We began with an antibody Fv set against HicA, the toxin of a bacterial toxin–antitoxin pair. Every structure and outcome here was computed, with binding judged by a model and never measured.

Target: MTEKQKRLKADEIIKILSANGFEKAGQKGSHQKWKNNTTGKQVIVPYHKGKQLPIGTLKSIIEGSGIPGKQWK

Starting design: VH: DVQLQESGPGLVKPSQSLSLTCSVTGYSITRGQGWNWIRQFPGNKLEWMGYIQGAGNTNYNPSLKNRVSITRDTSKNQFFLKLNSVTAEDTARYYCTRREQFKLYWGQGTLVTVSA VL: DIVMTQSQKFMSTSVGDRVSITCKASQNIRSDVAWYQQKPGQSPKLLIYSASNRHTGVPDRFTGSGSGTDFTLTINNMKSEDLADYFCQQHWDWDVTFGAGTKLELK

Structure prediction before any mutation:
């Protein structure tokens, strides 16, 4: 088992965001805005079907979402 | 900016209930990722008691589950702690906190002594 | 439940020293630890989150490191205002759990 955050594809990220009350609120090009209206948090997901996000981008999404790391296994 | 202020009785008798209020200014308690109660015992150990989230859902420390409840009054922008059946071991400084992503922001804390 | 263990309750130090405070999680929490500083009569104040990210306004002599289960808060060039209690806290889950704290004291 790896101790480090595994890379995820955009569809996997969106599933976790949706399960935590985020909804798609807009898009510019490949960048989708996802917002949780209860918490007021929003994140940008670069969407390229089938491709894993860079780990740095994923970590920024995790931090900006405020969703605990347990859900991002 | 956002401020949290605890209030309530400083002295509670054993077997009674402890009731505290957290008054929040600068941010609606119907938002946010967690509104917590955390207490600090003599000797400085910190214990999370539970939270209420912006949507109104609650979660409690299992070690306190039969004694603790957290409620709110959104019209006053306040949330509340109730701890039943207190003993001297519940003597502590009680803090309310706001969770912002992975950060906690703390009120000043209020000392509650449980004594006959 | 995730148990956060700070094995040293007290640490004696001197101004100018490098001090390392450790924290161990009972399970892998990746980098999901925060560090809080508490001075007498004050509320805890955030220093570090996500193992190594300094909160706004925290001096760069405070550094956080570690991943998995073992985490360290390091104070370089210890100053007298750094004498305080230090707590680790996991943010791996919505629950909040703290270490028991480490008190820095002058030799």
């Amino acid at each position: 088992m790896t101790e480090k955050q595994k890379r995820l594809k955009a569809d996997e990220i969106i599933k976790i965001l949706s399960a935590n009350g985020f909804e798609k609120a807009g898009q510019k090009g490949s960048h989708q805005k996802w917002k949780n209206n209860t918490t007021g948090k929003q994140v940008i997901v670069p969407y390229h079907k089938g491709k894993q996000l860079p780990i740095g981008t994923l970590k920024s999404i995790i931090e900006g979402s405020g969703i605990p790391g347990k859900q991002w296994k | 900016d956002v401020q949290l202020q605890e209030s309530g009785p400083g002295l509670v008798k054993p077997s009674q209930s402890l009731s505290l209020t957290c008054s929040v200014t600068g941010y609606s308690i119907t938002r946010g990722q967690g509104w917590n109660w955390i207490r600090q015992f003599p000797g400085n150990k910190l214990e999370w008691m539970g939270y209420i989230q912006g949507a109104g859902n609650t979660n409690y420390n299992p070690s306190l589950k039969n004694r603790v409840s957290i409620t709110r009054d959104t019209s006053k922008n306040q949330f509340f702690l109730k701890l039943n059946s207190v003993t001297a071991e519940d003597t502590a400084r009680y803090y309310c906190t706001r969770r912002e992503q992975f950060k906690l922001y703390w009120g000043q804390g209020t000392l509650v002594t449980v004594s006959a | 439940d995730i148990v956060m263990t700070q094995s040293q309750k007290f640490m004696s130090t001197s101004v100018g020293d490098r001090v390392s405070i450790t924290c161990k999680a009972s399970q892998n929490i990746r980098s999901d630890v925060a560090w809080y500083q508490q001075k007498p009569g004050q509320s805890p104040k955030l220093l570090i989150y996500s193992a190594s990210n300094r909160h706004t306004g925290v001096p760069d002599r405070f550094t956080g490191s570690g991943s998995g289960t073992d985490f360290t808060l390091t104070i370089n060039n210890m100053k007298s205002e750094d004498l305080a209690d230090y707590f680790c806290q996991q943010h791996w889950d919505w629950d909040v759990t703290f270490g028991a704290g480490t008190k820095l004291e002058l030799k």

Numbering runs sequentially along each chain. Binder residues carry VH or VL, and all others belong to the target.

CDR-H3 sat at the centre, where VH F102 lay against I62, E63, G66 and I67, and VH E100 formed a salt bridge with K41. Nearby, VH Q33 hydrogen-bonded to the S65 backbone. CDR-L3 followed the stretch from P68 to K70, while VL N28 and VL R30 met the target's N-terminal loop. At each step, a script made replacements in the best design so far, the incumbent.

## Step 1

For VH R31Y, VH Q101N and VL N28I, the model predicted greatly impaired binding. VH R31 had grazed T38, VH Q101 had hydrogen-bonded to the G64 backbone, and VL N28 had rested on E3. The variant found no reliable pose, so we could not see which change mattered.

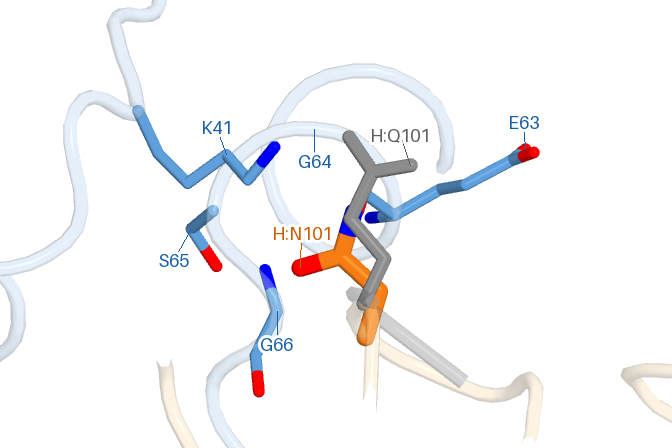
VH Q101N overlaid on the earlier pose near K41 and G64, with the old side chain gray, the new one orange and target residues blue. Throughout, dashed lines are the polar contacts of just the one model drawn; a bond that most other predictions lack is treated as absent in the text.

## Step 2

VH R31H with VL W94Y was expected to make the Fv bind far worse. Its placement became uncertain. A smaller ring may have covered P68 less well than VL W94 had, but the arginine beside T38 had also gone.

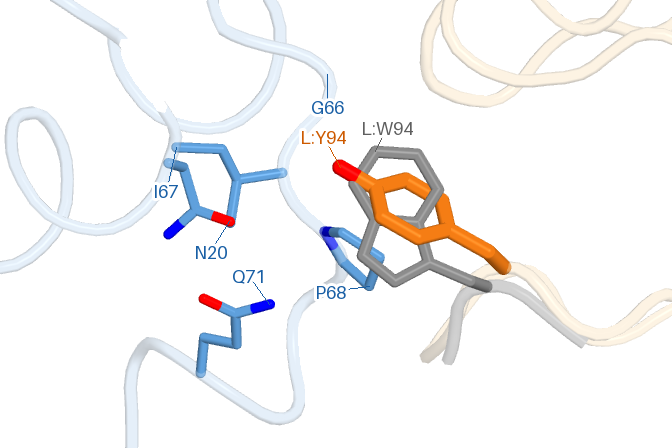
VL W94Y overlaid on the earlier pose near P68 and Q71.

## Step 3

Once VH A55V, VH F102P and VL W94N were introduced, the predicted interaction strengthened. In CDR-H2, the larger VH V55 packed against T38, which alanine had only brushed. Yet VH P102 gave up the patch around I62, and VL N94 scarcely reached P68. VH Q33 moved its hydrogen bond to the G66 backbone. The valine may have helped, although these contacts hardly explained a net gain. All three replacements entered the new incumbent.

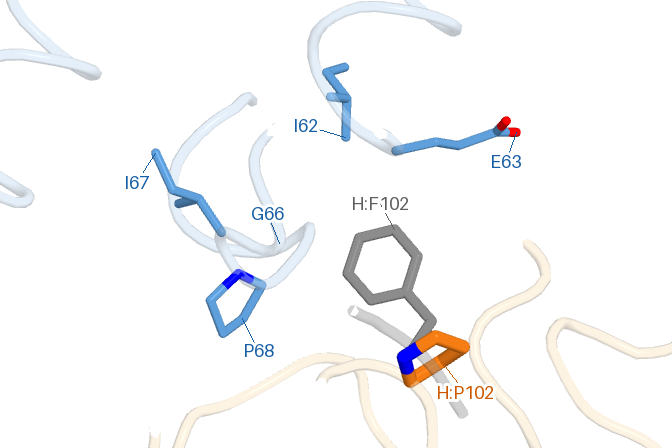
VH F102P beside I62, E63, G66 and I67.

## Step 4

With VH R31Y, VH Q101N and VH P102F in place, the target was engaged far worse than by the incumbent, according to the model. The ring of VH F102 returned to I62, and VH N101 hydrogen-bonded to the E63 backbone. VH Y31, like the arginine, only skimmed N37 and T38. VH Q33 lost its bond to G66, but the contacts offered little reason for so large a drop.

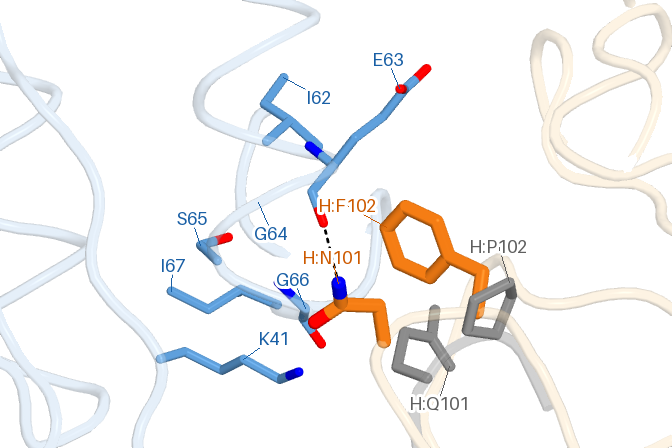
VH Q101N and VH P102F among K41, I62, E63 and G66.

## Step 5

The variant with VH Q101N, VH P102F and VL N94W was set against the incumbent, and its predicted binding was about the same. Both aromatic contacts returned, and VH N101 reached K41 and the E63 backbone. Losing the bonds from VH G32 to T38 and VH Q33 to G66 perhaps offset this. The incumbent stayed. Since the CDR-H3 changes matched step 4, suspicion for that drop fell on VH Y31, though VL 94 also differed.

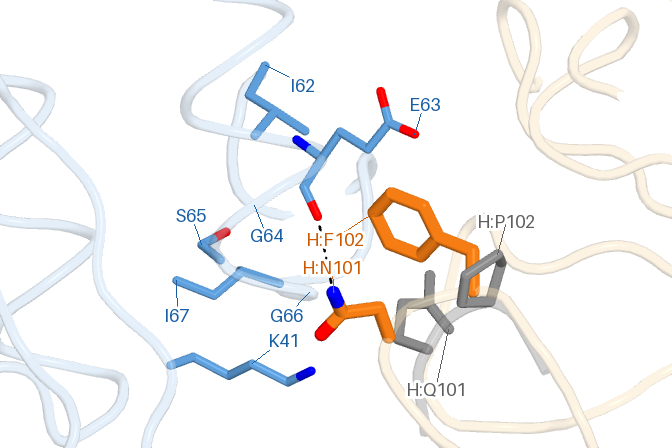
VH Q101N and VH P102F facing K41, E63 and I67.

## Step 6

Against the incumbent, VH Q33L, VH G54R and VL N28D were predicted to leave a much poorer binder. VH L33 still touched T39, but leucine has no amide to bond with the G66 backbone. VH R54 merely grazed G21, and the hold of VH G32 and VH V55 on T38 disappeared. VL D28 gained a bond to the E3 backbone while bringing like charges together, probably at a cost.

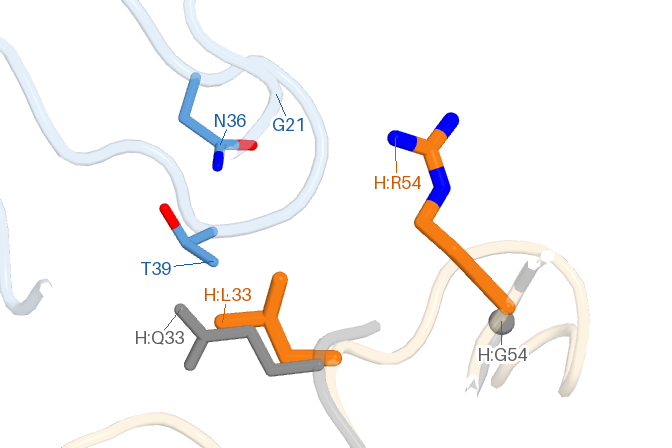
VH Q33L and VH G54R near G21, N36 and T39, with the old binder laid onto the new pose.

## Step 7

For VH G32L, VH G54R and VH R99K, the model reported sharply impaired binding. VH L32 lost the backbone hydrogen bond that glycine had made with T38. VH R54 now leaned on T38 while VH V55 let go, and VH K99 lost the arginine's faint contact with P68. Bulk in place of glycine plausibly disturbed the close approach to this target loop.

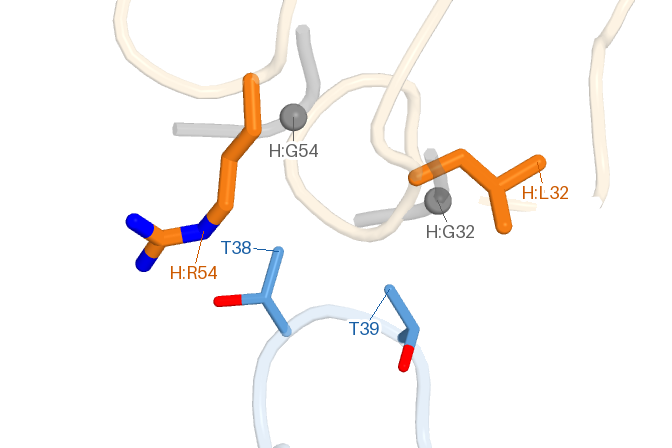
VH G32L and VH G54R beside T38 and T39.

## Step 8

VH R31Y with VH P102F made the Fv bind far worse in the prediction, and no dependable pose emerged. The phenylalanine had been tolerated in step 5, so tyrosine was again the likelier cause, although the light contacts of VH R31 with N37, T38 and G40 did not reveal why.

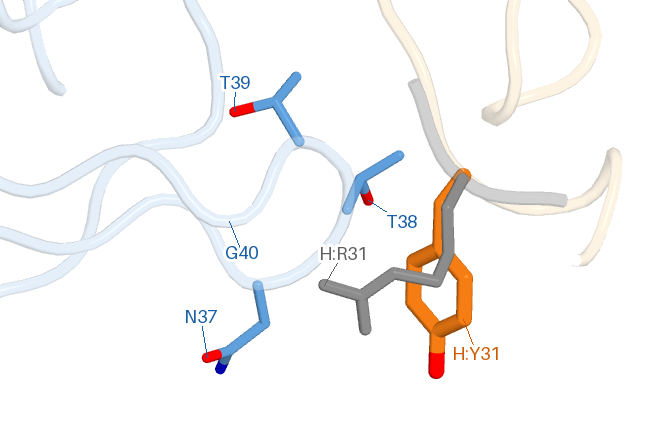
VH R31Y overlaid on the earlier pose near N37, T38 and G40.

## Step 9

Once VH Q33E, VH G54V and VL R30G went in, the modelled interaction weakened greatly. The complex could not be placed with confidence. Glutamate lacks the donor VH Q33 had offered the G66 backbone, valine added bulk near T38, and glycine removed the side chain VL R30 had extended to E3, Q5 and K73. Any of these could have contributed.

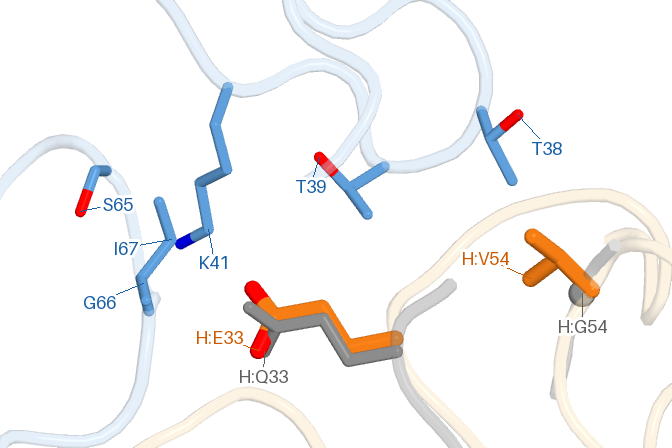
VH Q33E and VH G54V overlaid on the earlier pose near T38, T39 and G66.

## Step 10

With VH G32P, VH Q101D and VL D93Y in place, predicted engagement fell far below the incumbent's. We had no trustworthy pose, only chemistry to reason from. Proline constrained the backbone that had bonded to T38, aspartate put a charge near G66, and tyrosine could not keep the salt bridge between VL D93 and K70.

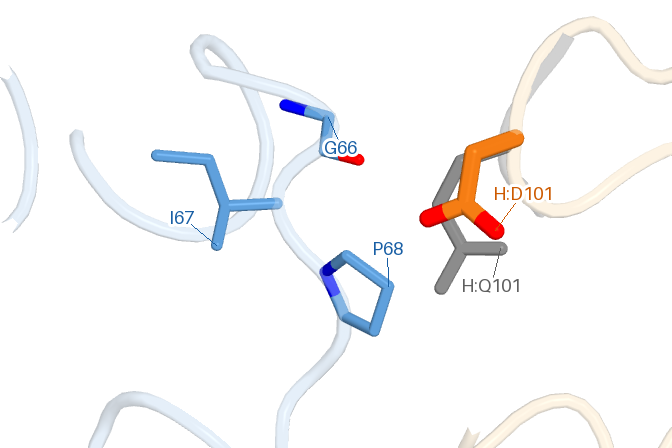
VH Q101D overlaid on the earlier pose near G66, I67 and P68.

## Step 11

We compared the VH Q33E, VH E100D and VL D93S variant with the incumbent, and its computed binding was far inferior. Again the pose was unresolved. The replacements removed the donor to G66, shortened the acid that had reached K41 and neutralized the partner of K70, so several polar contacts may have failed together.

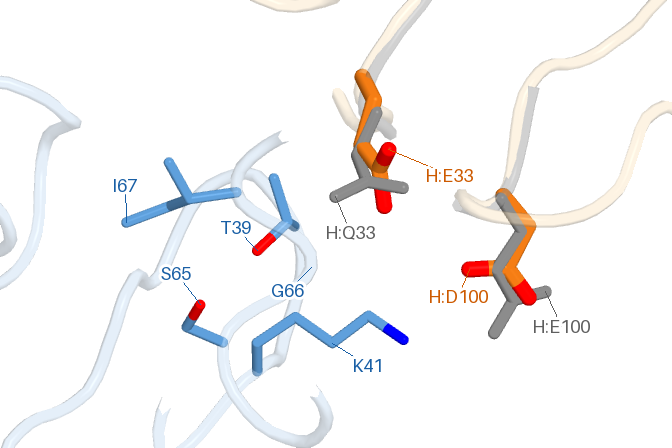
VH Q33E and VH E100D overlaid on the earlier pose near K41 and G66.

## Step 12

VH G32Y with VL H91L was predicted to leave a far poorer binder, with no settled pose. VL H91 had only brushed P68, whereas VH G32 had bonded to T38. Leucine, proline and tyrosine at VH 32 had now all accompanied large losses, suggesting a need for glycine's small size or flexibility.

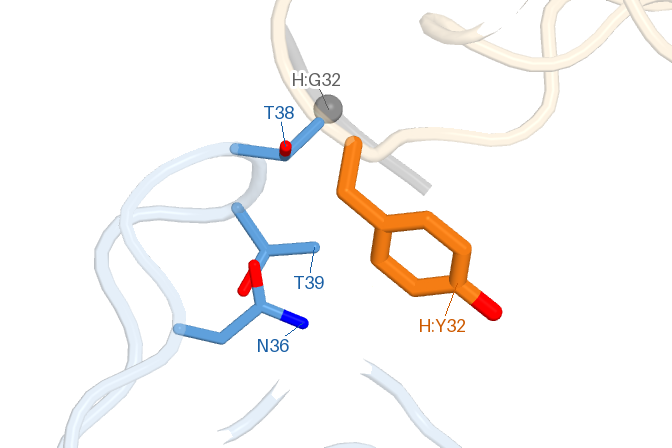
VH G32Y overlaid on the earlier pose near N36, T38 and T39.

## Step 13

For VH P102F with VL N28I, the model predicted improved binding. VH F102 again covered I62, E63, G66 and I67, a sensible home for a hydrophobic ring. VL I28 packed against E3, as asparagine had. VH Q33 returned to the S65 backbone, and VH R99 bonded to that of G66. The ring offered the clearer explanation, but neither change was tested alone. Both passed into the incumbent.

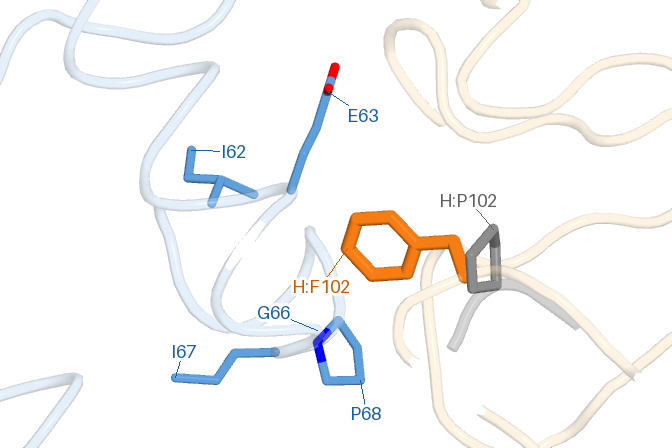
VH P102F beside I62, E63, G66 and I67.

## Step 14

VH E100N, VH Q101N and VL N94W together made the Fv bind better in the model. VH N100 exchanged the salt bridge with K41 for a hydrogen bond, so a charge was apparently dispensable there. The shorter VH N101 bonded to the backbone of E63 instead of G64, and VL W94 covered P68 again, a favorable pairing of aromatic and proline rings.

Elsewhere, VH R31 bonded to the T38 backbone, VL R30 reached that of W72, and VL D93 regained its salt bridge with K70. VH V55 came off T38, and VH R99 lost its bond to G66. We carried all three replacements forward, unable to divide the credit.

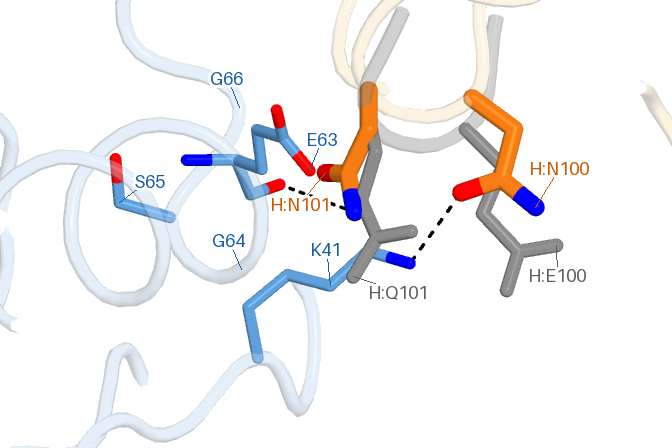
VH E100N and VH Q101N near K41, E63 and G64.

## Step 15

Once VH R31Y and VL N53H were introduced, the predicted interaction weakened severely, and the pose became unreliable. VL N53 had hardly touched E63, while VH R31 had packed against T38 and bonded to its backbone. Losing that long, flexible donor seemed the likelier cause.

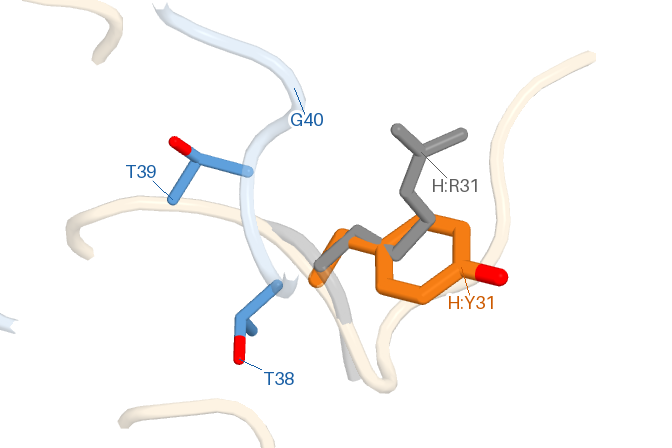
VH R31Y overlaid on the earlier pose near T38, T39 and G40.

## Step 16

With VL I28M, VL R30H and VL W92D in place, modelled engagement was far worse than the incumbent's. No convincing pose remained. VL I28 had lain on M1 and E3, VL R30 had bonded to T2, Q5 and W72, and VL W92 had covered M1, G69 and K70. Histidine probably lacked the reach of arginine, and aspartate the broad surface of tryptophan.

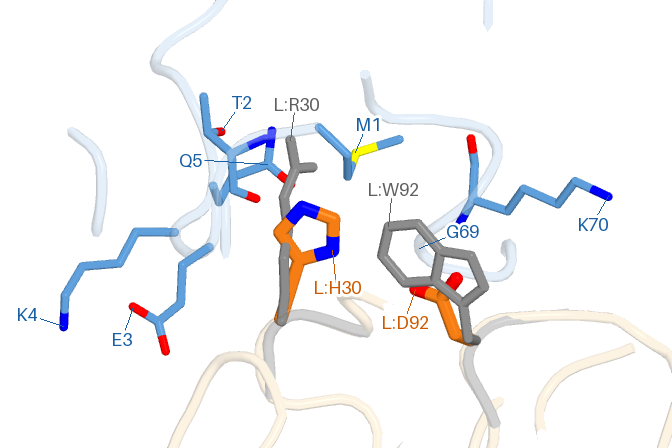
VL R30H and VL W92D overlaid on the earlier pose near T2, Q5, G69 and K70.

## Step 17

Set against the incumbent, the VH N101D and VL N53A variant had inferior predicted binding. VH D101 gained a salt bridge with K41, but lost its packing and the bond to the E63 backbone. An aspartate side chain cannot donate to a carbonyl, and the new charge pair seemingly did not compensate. VL A53 also gave up a faint contact with E63.

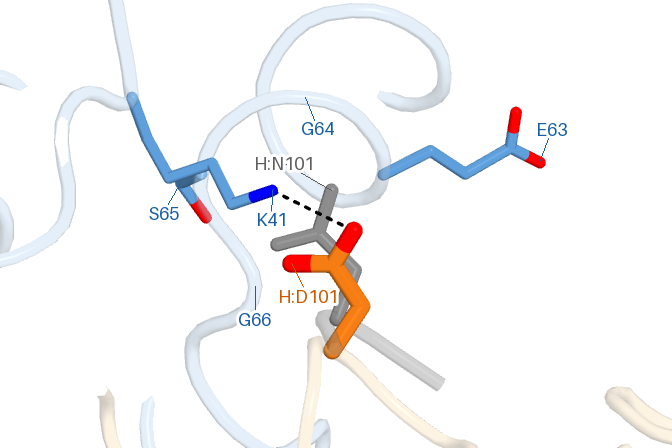
VH N101D near K41, E63 and G66.

## Step 18

VH R31L, VL R30Q and VL S50T were predicted to leave a much poorer binder, whose placement was uncertain. VL S50 had made no lasting contact. The arginines had hydrogen-bonded to T38 and the N-terminal loop, and leucine and glutamine presumably could not stand in for them.

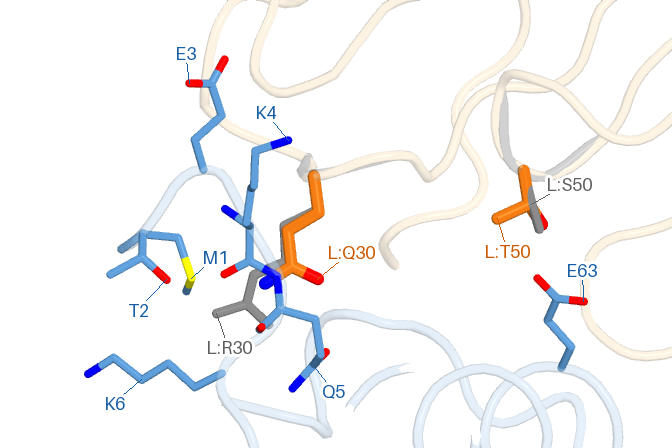
VL R30Q and VL S50T overlaid on the earlier pose near T2, Q5 and E63.

## What the target wanted

The best design came from step 14. It differed from the start by VH A55V, VH E100N, VH Q101N and VL N28I, and was predicted to bind far better, with a confidently modelled interface.

Final design: VH: DVQLQESGPGLVKPSQSLSLTCSVTGYSITRGQGWNWIRQFPGNKLEWMGYIQGVGNTNYNPSLKNRVSITRDTSKNQFFLKLNSVTAEDTARYYCTRRNNFKLYWGQGTLVTVSA VL: DIVMTQSQKFMSTSVGDRVSITCKASQIIRSDVAWYQQKPGQSPKLLIYSASNRHTGVPDRFTGSGSGTDFTLTINNMKSEDLADYFCQQHWDWDVTFGAGTKLELK

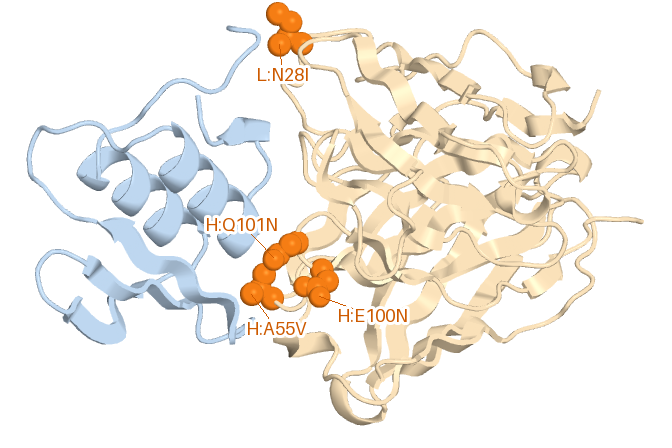
The whole final complex, with the target pale blue, the binder pale orange and side chains that differ from the start as orange spheres.

The predictions favored aromatic rings at VH 102 against the I62 patch, at VL 92 over G69 and K70, and at VL 94 on P68, although step 3 improved without the first and last of these. They favored neutral amides at VH 33, VH 100 and VH 101 for K41 and the nearby backbone. Arginine suited VH 31 beside T38 and VL 30 along the N-terminal loop, with isoleucine at VL 28 against M1 and E3, and aspartate at VL 93 facing K70.

They argued against replacing either arginine, giving up glycine at VH 32 or VH 54, and placing acids at VH 33, VH 101 or VL 28. Because replacements always came in groups, each of these preferences remained an inference.